# Reading a nanobody interface on a peptidyl-prolyl cis-trans isomerase

Target, a peptidyl-prolyl cis-trans isomerase: MALEITEHHTPTDGAEAKNGDTVSVHYTGTLTDGTVFDSSAGRQPISFTLGAGQVIKGWDQGLLGMRIGGKRTLTIGHELAYGEAGFPGAIPPRATLIFDVELVGIN

Starting nanobody: QLQLVESGGGLVQAGGSLRLSCTASGSIYVMGWFRQGPGKEREFVAVINPFTGNIYYVDSVKGRFTISRDNAKNTLYLQMNSLKSEDTAVYYCAAYHIPLYEGLYYWGKGTRVTVSS

A model of the two together, with the target as the first chain:
Amino acid sequence: MALEITEHHTPTDGAEAKNGDTVSVHYTGTLTDGTVFDSSAGRQPISFTLGAGQVIKGWDQGLLGMRIGGKRTLTIGHELAYGEAGFPGAIPPRATLIFDVELVGIN
Amino acid sequence: QLQLVESGGGLVQAGGSLRLSCTASGSIYVMGWFRQGPGKEREFVAVINPFTGNIYYVDSVKGRFTISRDNAKNTLYLQMNSLKSEDTAVYYCAAYHIPLYEGLYYWGKGTRVTVSS
């Protein structure tokens, strides 16, 4: 499957992230061999408009419905990430990307 | 806020060498060098990923340029050897966020390199 979502913590209160929201996310990204290729650790979370194509498709799909404090692992096939080309110097061609994500803000 | 400060540009004869530096304020990033030659679009030169150690160069500089990083000083380097007139450009330091589709680039103001015949 191109996107697999594993819930680690699912808050029951607060708003769910939906398309059009500005969301703030902490993350750590790894390749399937465990190599970390990027992380927000020690930095501010990244902020973007969900569903607007500002992030890879696997993030636009995989963050929907999260509430603040929620934690997921997103396993993203290359079709919903950087595809055949990859991202030179960072992501190999046809790479499956694994992101541990925490939603820390909505709007 | 991330700030990128380049230095090391100048005038050099063909065949010569220069070393560019870029000091970043704040946290560690995937960082790289781009350049914009006269009348040309900005183009990728080299990138280093501090998390993986992976390094990538555009073909036209392979074997002549070396990218490196001093994590303790949060400083990115570009050692440019065997310089050619076509290497004349403003060189820009950049930093990335990988999950962003097109990459969010933080850019320095650039440092000019002029290679004379």
């Amino acid at each position: 499957m191109a996107l697999e979502i594993t819930e680690h913590h699912t808050p029951t209160d607060g708003a769910e992230a939906k398309n059009g929201d500005t969301v703030s996310v902490h993350y750590t990204g790894t390749l399937t061999d465990g190599t970390v290729f990027d992380s927000s650790a020690g930095r501010q979370p990244i902020s973007f408009t969900l569903g607007a194509g500002q992030v890879i498709k696997g993030w636009d799909q995989g963050l929907l419905g999260m509430r603040i404090g929620g934690k997921r692992t997103l396993t993203i096939g290359h079709e919903l990430a950087y595809g055949e080309a990859g991202f030179p110097g960072a992501i190999p061609p046809r790479a499956t990307l694994i992101f541990d994500v925490e939603l820390v803000g909505i709007n | 806020q991330l700030q990128l400060v380049e230095s090391g540009g100048g005038l050099v004869q063909a065949g010569g060498s220069l070393r560019l530096s870029c000091t970043a304020s704040g946290s560690i990033y995937v960082m790289g060098w781009f350049r914009q030659g006269p009348g040309k679009e900005r183009e990728f030169v080299a990138v280093i990923n501090p998390f993986t150690g992976n390094i990538y160069y555009v073909d036209s500089v392979k074997g002549r340029f070396t990218i490196s990083r001093d994590n303790a000083k949060n400083t990115l380097y570009l050692q440019m050897n065997s310089l050619k007139s076509e290497d004349t450009a403003v060189y820009y330091c950049a930093a990335y966020h990988i999950p962003l589709y097109e990459g969010l680039y933080y850019w320095g103001k650039g440092t000019r390199v002029t290679v004379s015949s």

The target site combines strand residues such as Y27, F37, D38, I46, F48 and F99, the helical W59, and loops carrying R43, Q54 to I56, Y82 and F87 to I91. Numbering is sequential along each chain, with no antibody scheme. All structures and outcomes here are computed, not measured. Each mutant is compared with the parent, the best design so far, and a substitution is kept only where stated.

## Around target F37 and G89

Q: Binder Y56 rests against target P88 and G89. What does Y to Q at position 56 do?

A: Predicted affinity is about the same. Glutamine keeps both contacts and hydrogen-bonds to the G89 backbone, while binder F44 reaches target P88. The ring appears dispensable.

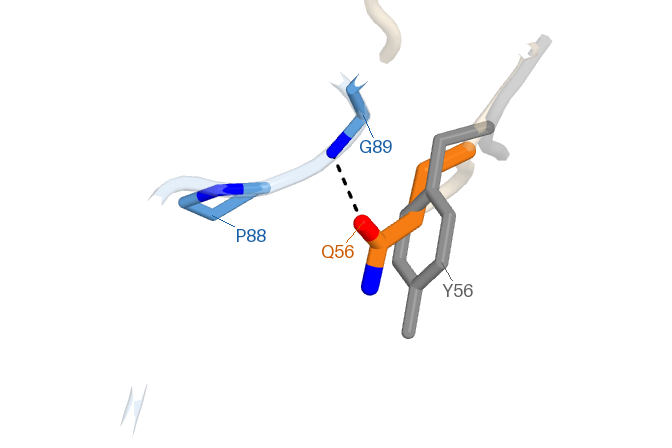
Y to Q at position 56 beside target P88 and G89, with the old side chain gray, the new one orange and target residues blue. Here and below, any dashes link polar atoms that lie close in one sampled model; the text goes by what most predictions agree on, which may be fewer bonds.

Q: Binder N49 hydrogen-bonds to the backbone of target F37. How does N to Y at position 49 fare?

A: It is predicted to weaken binding. No reliable bound arrangement emerges, perhaps because a bulky ring cannot reproduce the short amide's bond.

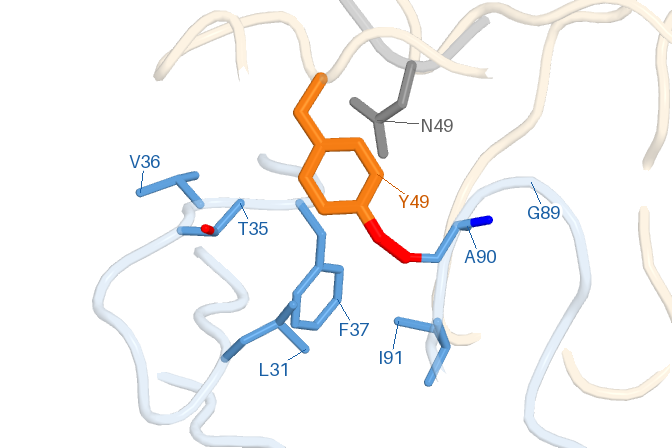
N to Y at position 49, near target F37, A90 and I91.

Q: Binder T52 touches target T35 and F37. What follows from T to V at position 52?

A: The result is a predicted loss, and the nanobody's placement becomes uncertain. Valine is nearly the same shape, which suggests that threonine's hydroxyl matters.

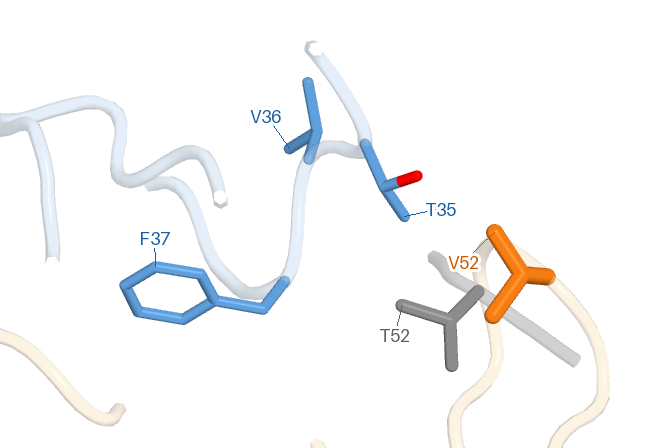
T to V at position 52, overlaid on the parent's pose, near target T35, V36 and F37.

Q: Binder F51 lies across target V36, F37 and D38. What about F to R at position 51?

A: Predicted affinity is lower, with no dependable model of the complex. Arginine could in principle pair with D38, but probably covers this surface less well than a flat, nonpolar ring.

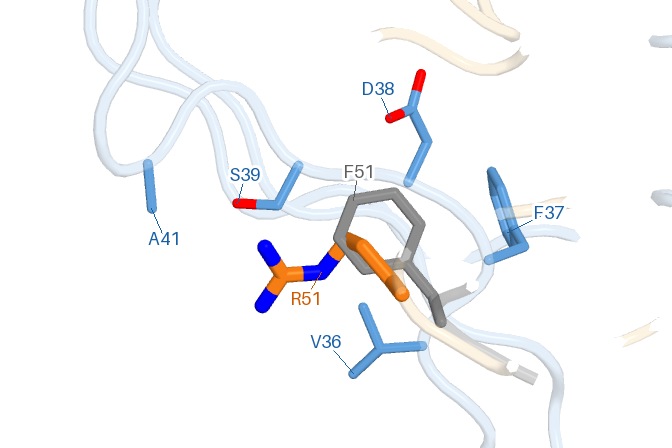
F to R at position 51, beside target V36 through S39.

Q: Binder N49 has its bond to the target F37 backbone. How does N to E at position 49 compare?

A: This mutant is predicted to diminish binding and cannot be placed with confidence. Glutamate is longer and lacks the amide's hydrogen-bond donor, and either difference could matter.

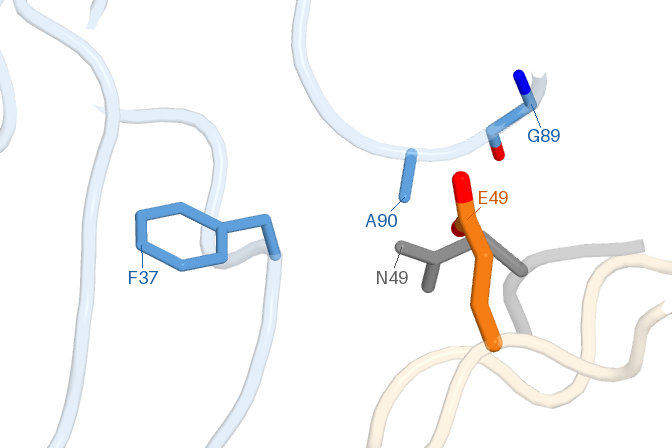
N to E at position 49, near target F37, G89 and A90.

## The aromatic pocket and its edges

Q: Binder Y101 touches target V55 and makes a backbone-to-backbone hydrogen bond with Q54. What happens with Y to K at position 101?

A: It brings a predicted gain, and this mutant becomes the parent. The backbone bond persists, and lysine lies against Q54. A flexible, charged side chain may suit that polar neighbor better.

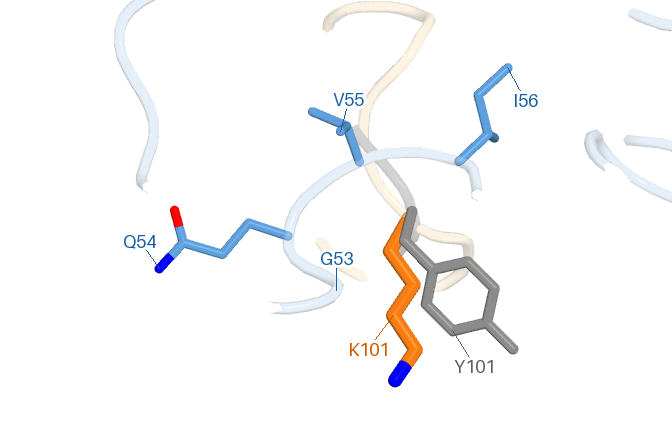
Y to K at position 101, beside target G53 through I56.

Q: Binder I98 contacts target F37, D38, Y82, F87 and I91, and its backbone bonds to D38. What does I to K at position 98 do?

A: Predicted affinity is far lower. No convincing complex forms, most likely because burying a charge among so many nonpolar groups is costly.

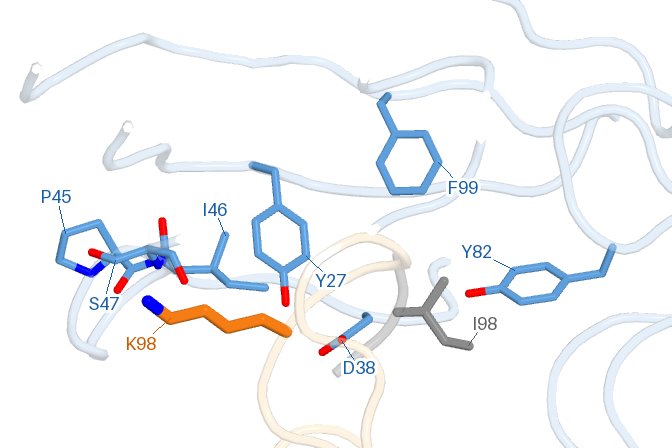
I to K at position 98, overlaid on the parent's pose, near target Y27, D38, I46 and Y82.

Q: Binder Y96 leans on target F87. How does Y to I at position 96 fare?

A: It is predicted to strengthen binding and joins K101 in the parent. Isoleucine also touches F87, so the contacts alone do not explain the gain.

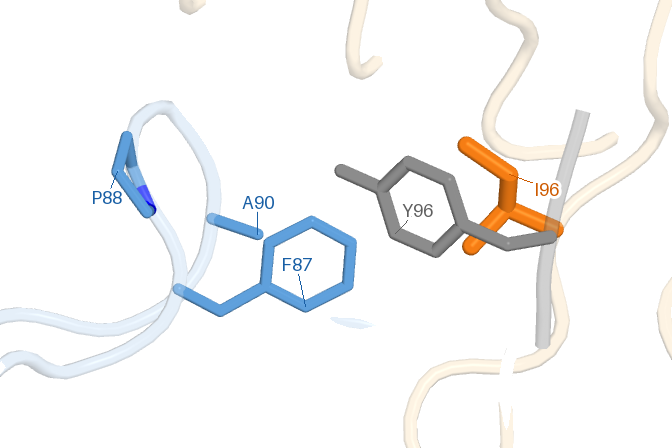
Y to I at position 96, near target F87, P88 and A90.

Q: Binder P99 sits among target Y27, W59 and F99, bonding backbone to backbone with target I56. What follows from P to G at position 99?

A: This is a predicted loss. Glycine keeps that bond and adds one to target Y82, but the aromatic contacts vanish and, among other shifts, binder I98 loses its own Y82 bond. Proline probably both fills the pocket and stiffens the loop.

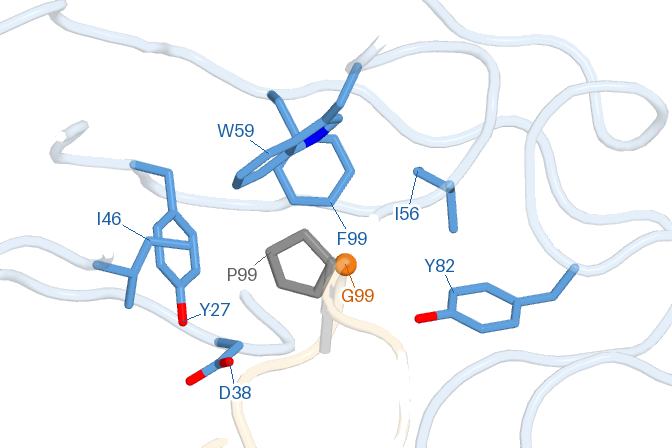
P to G at position 99, among target Y27, I56, W59, Y82 and F99.

Q: In the current parent, binder I98 touches target F37, D38, F87 and I91, and its backbone bonds to D38 and Y82. What about I to L at position 98?

A: Predicted affinity is essentially unchanged. Leucine keeps both bonds and trades target I91 for A90, suggesting some freedom in nonpolar shape.

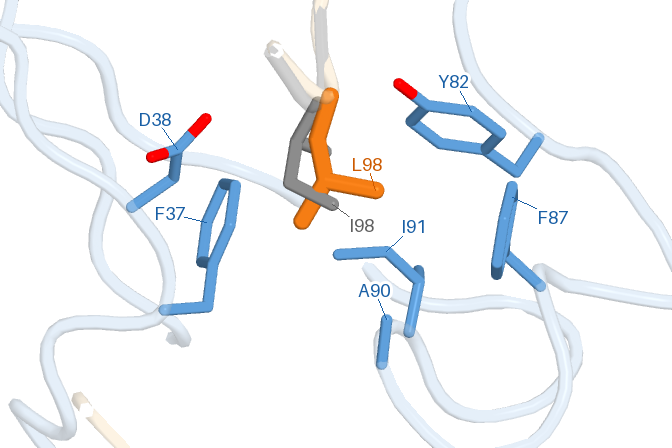
I to L at position 98, among target F37, F87, A90 and I91.

## The stretch from target R43 to F48

Q: Binder Y29 rests on target R43. What does Y to W at position 29 do?

A: It is predicted to diminish binding. Tryptophan still meets R43, but binder V47 loses contact with target G89. The larger ring may nudge the nanobody out of position.

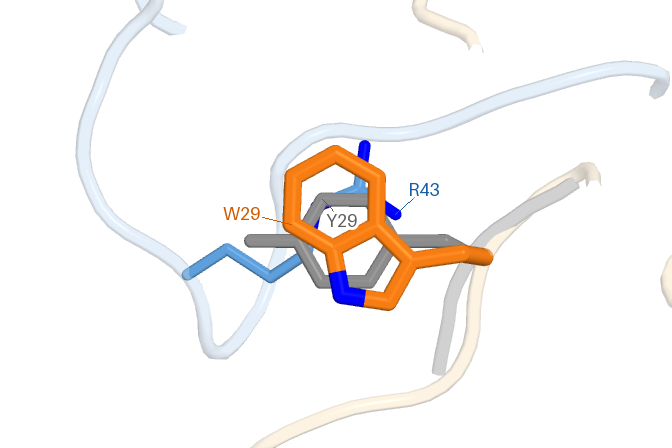
Y to W at position 29, beside target R43.

Q: Binder L100 contacts target I46 and F48. How does L to A at position 100 compare?

A: Predicted affinity is higher, and A100 is carried forward with I96 and K101. Alanine's backbone bonds to target Y82, and binder L104 takes up the F48 contact, although binder Y105 leaves target F87. A smaller side chain may let the loop settle more comfortably.

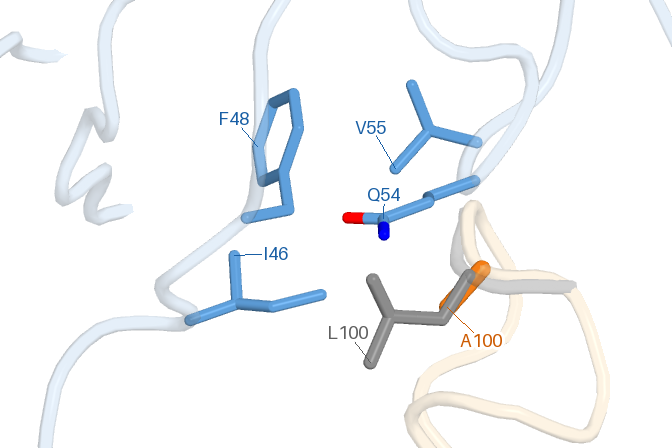
L to A at position 100, near target I46, F48, Q54 and V55.

Q: Binder Y106 only grazes target Q44. What happens with Y to R at position 106?

A: Predicted binding stays about level. Arginine finds no lasting partner on the target, as might be expected at a peripheral position.

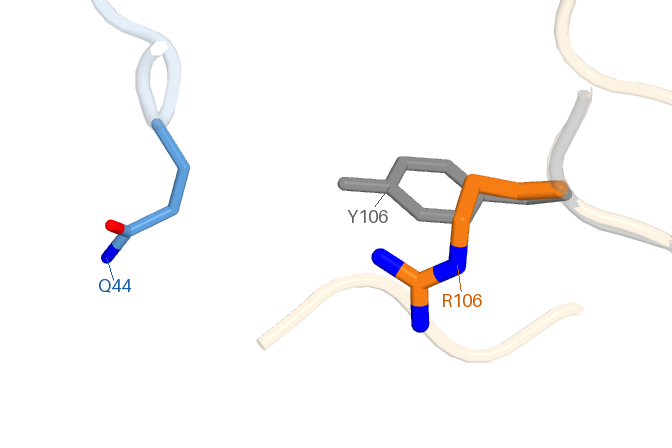
Y to R at position 106, near target Q44.

Q: With binder Y29 against target R43, what follows from Y to T at position 29?

A: The substitution is predicted to weaken binding. Threonine touches and hydrogen-bonds to R43, and binder H97 reaches target Y27, but binder S27 loses its bond to the target G42 backbone. Taken with the tryptophan mutant, this suggests that tyrosine's size suits the spot.

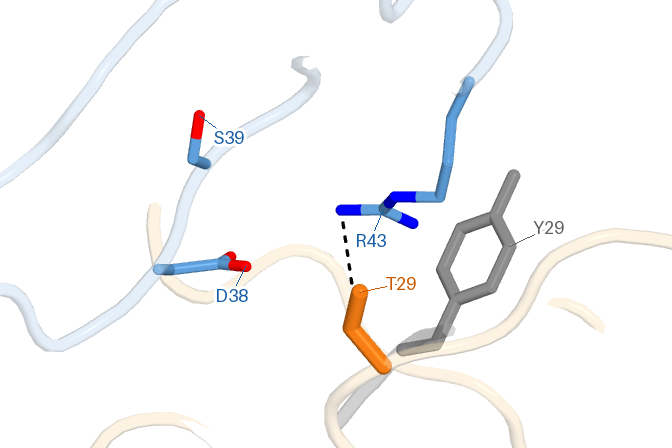
Y to T at position 29, near target D38, S39 and R43.

## The F37 strand and the pocket floor

Q: Binder N49 still bonds to the target F37 backbone. How does N to T at position 49 fare?

A: Predicted affinity is lower. Threonine touches target A90 in place of making that bond, and binder T52 slips off F37. New contacts from binder N54 and K101 apparently do not compensate. Threonine may be too short to reach the strand.

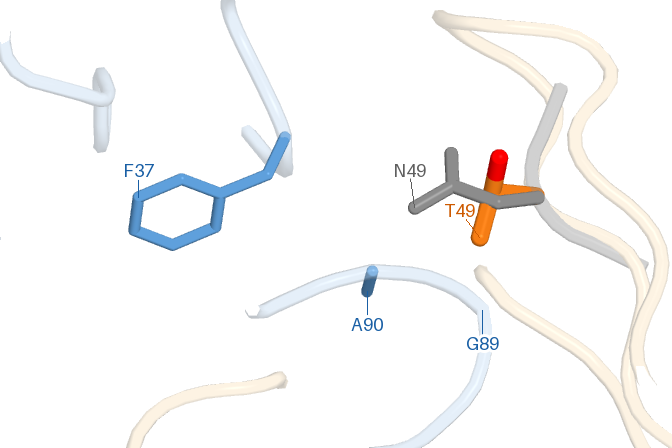
N to T at position 49, near target F37, G89 and A90.

Q: Binder P99 meets target Y27, W59 and F99 and bonds to the I56 backbone. What does P to F at position 99 do?

A: The predicted loss is large. Phenylalanine lies against target I46 and V55 instead, without the I56 bond. Binder A100 loses its bond to target Y82, and binder K101 its contact with V55. The pocket seems unable to take this ring from this backbone position.

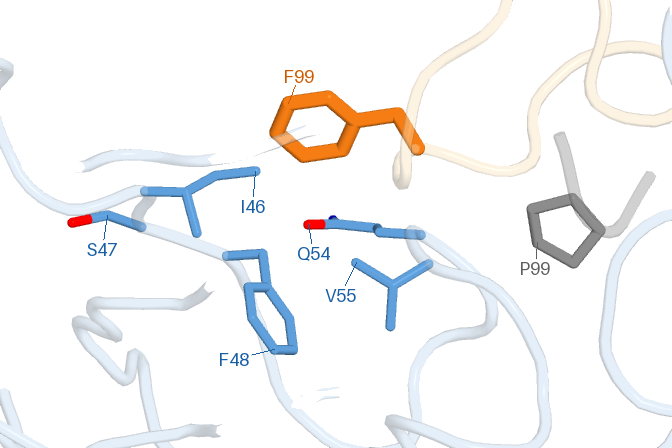
P to F at position 99, with the parent overlaid on the mutant's pose, near target I46, F48 and V55.

## The whole interface

The best design combines Y to I at position 96, L to A at position 100 and Y to K at position 101. Its predicted affinity is far higher than that of the starting nanobody, and its interface is modelled with confidence.

Its sequence: QLQLVESGGGLVQAGGSLRLSCTASGSIYVMGWFRQGPGKEREFVAVINPFTGNIYYVDSVKGRFTISRDNAKNTLYLQMNSLKSEDTAVYYCAAIHIPAKEGLYYWGKGTRVTVSS

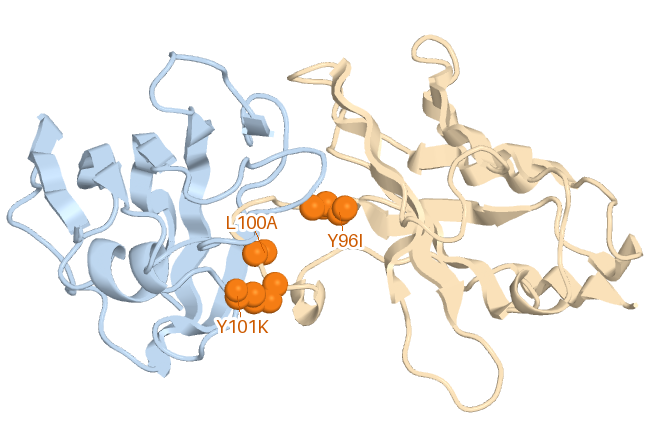
The whole complex, with the target pale blue, the binder pale orange and side chains that differ from the start as orange spheres.

At the center, the predictions favor binder P99 in the pocket of target Y27, W59 and F99, with isoleucine or leucine at position 98. Backbone hydrogen bonds from binder positions 98 to 101 hold this loop against target D38, Y82, I56 and Q54. Nearby, they favor a compact nonpolar isoleucine at position 96, a small alanine at 100 and a flexible lysine at 101.

Along the target's F37 strand, the favored binder groups are the N49 amide, the F51 ring and the T52 hydroxyl, while binder Y29 suits target R43. Binder positions 56 and 106 tolerate the polar replacements tried. The predictions argue against lysine at 98, glycine or phenylalanine at 99, and disturbing positions 29, 49, 51 or 52, where every substitution tried gives a predicted loss.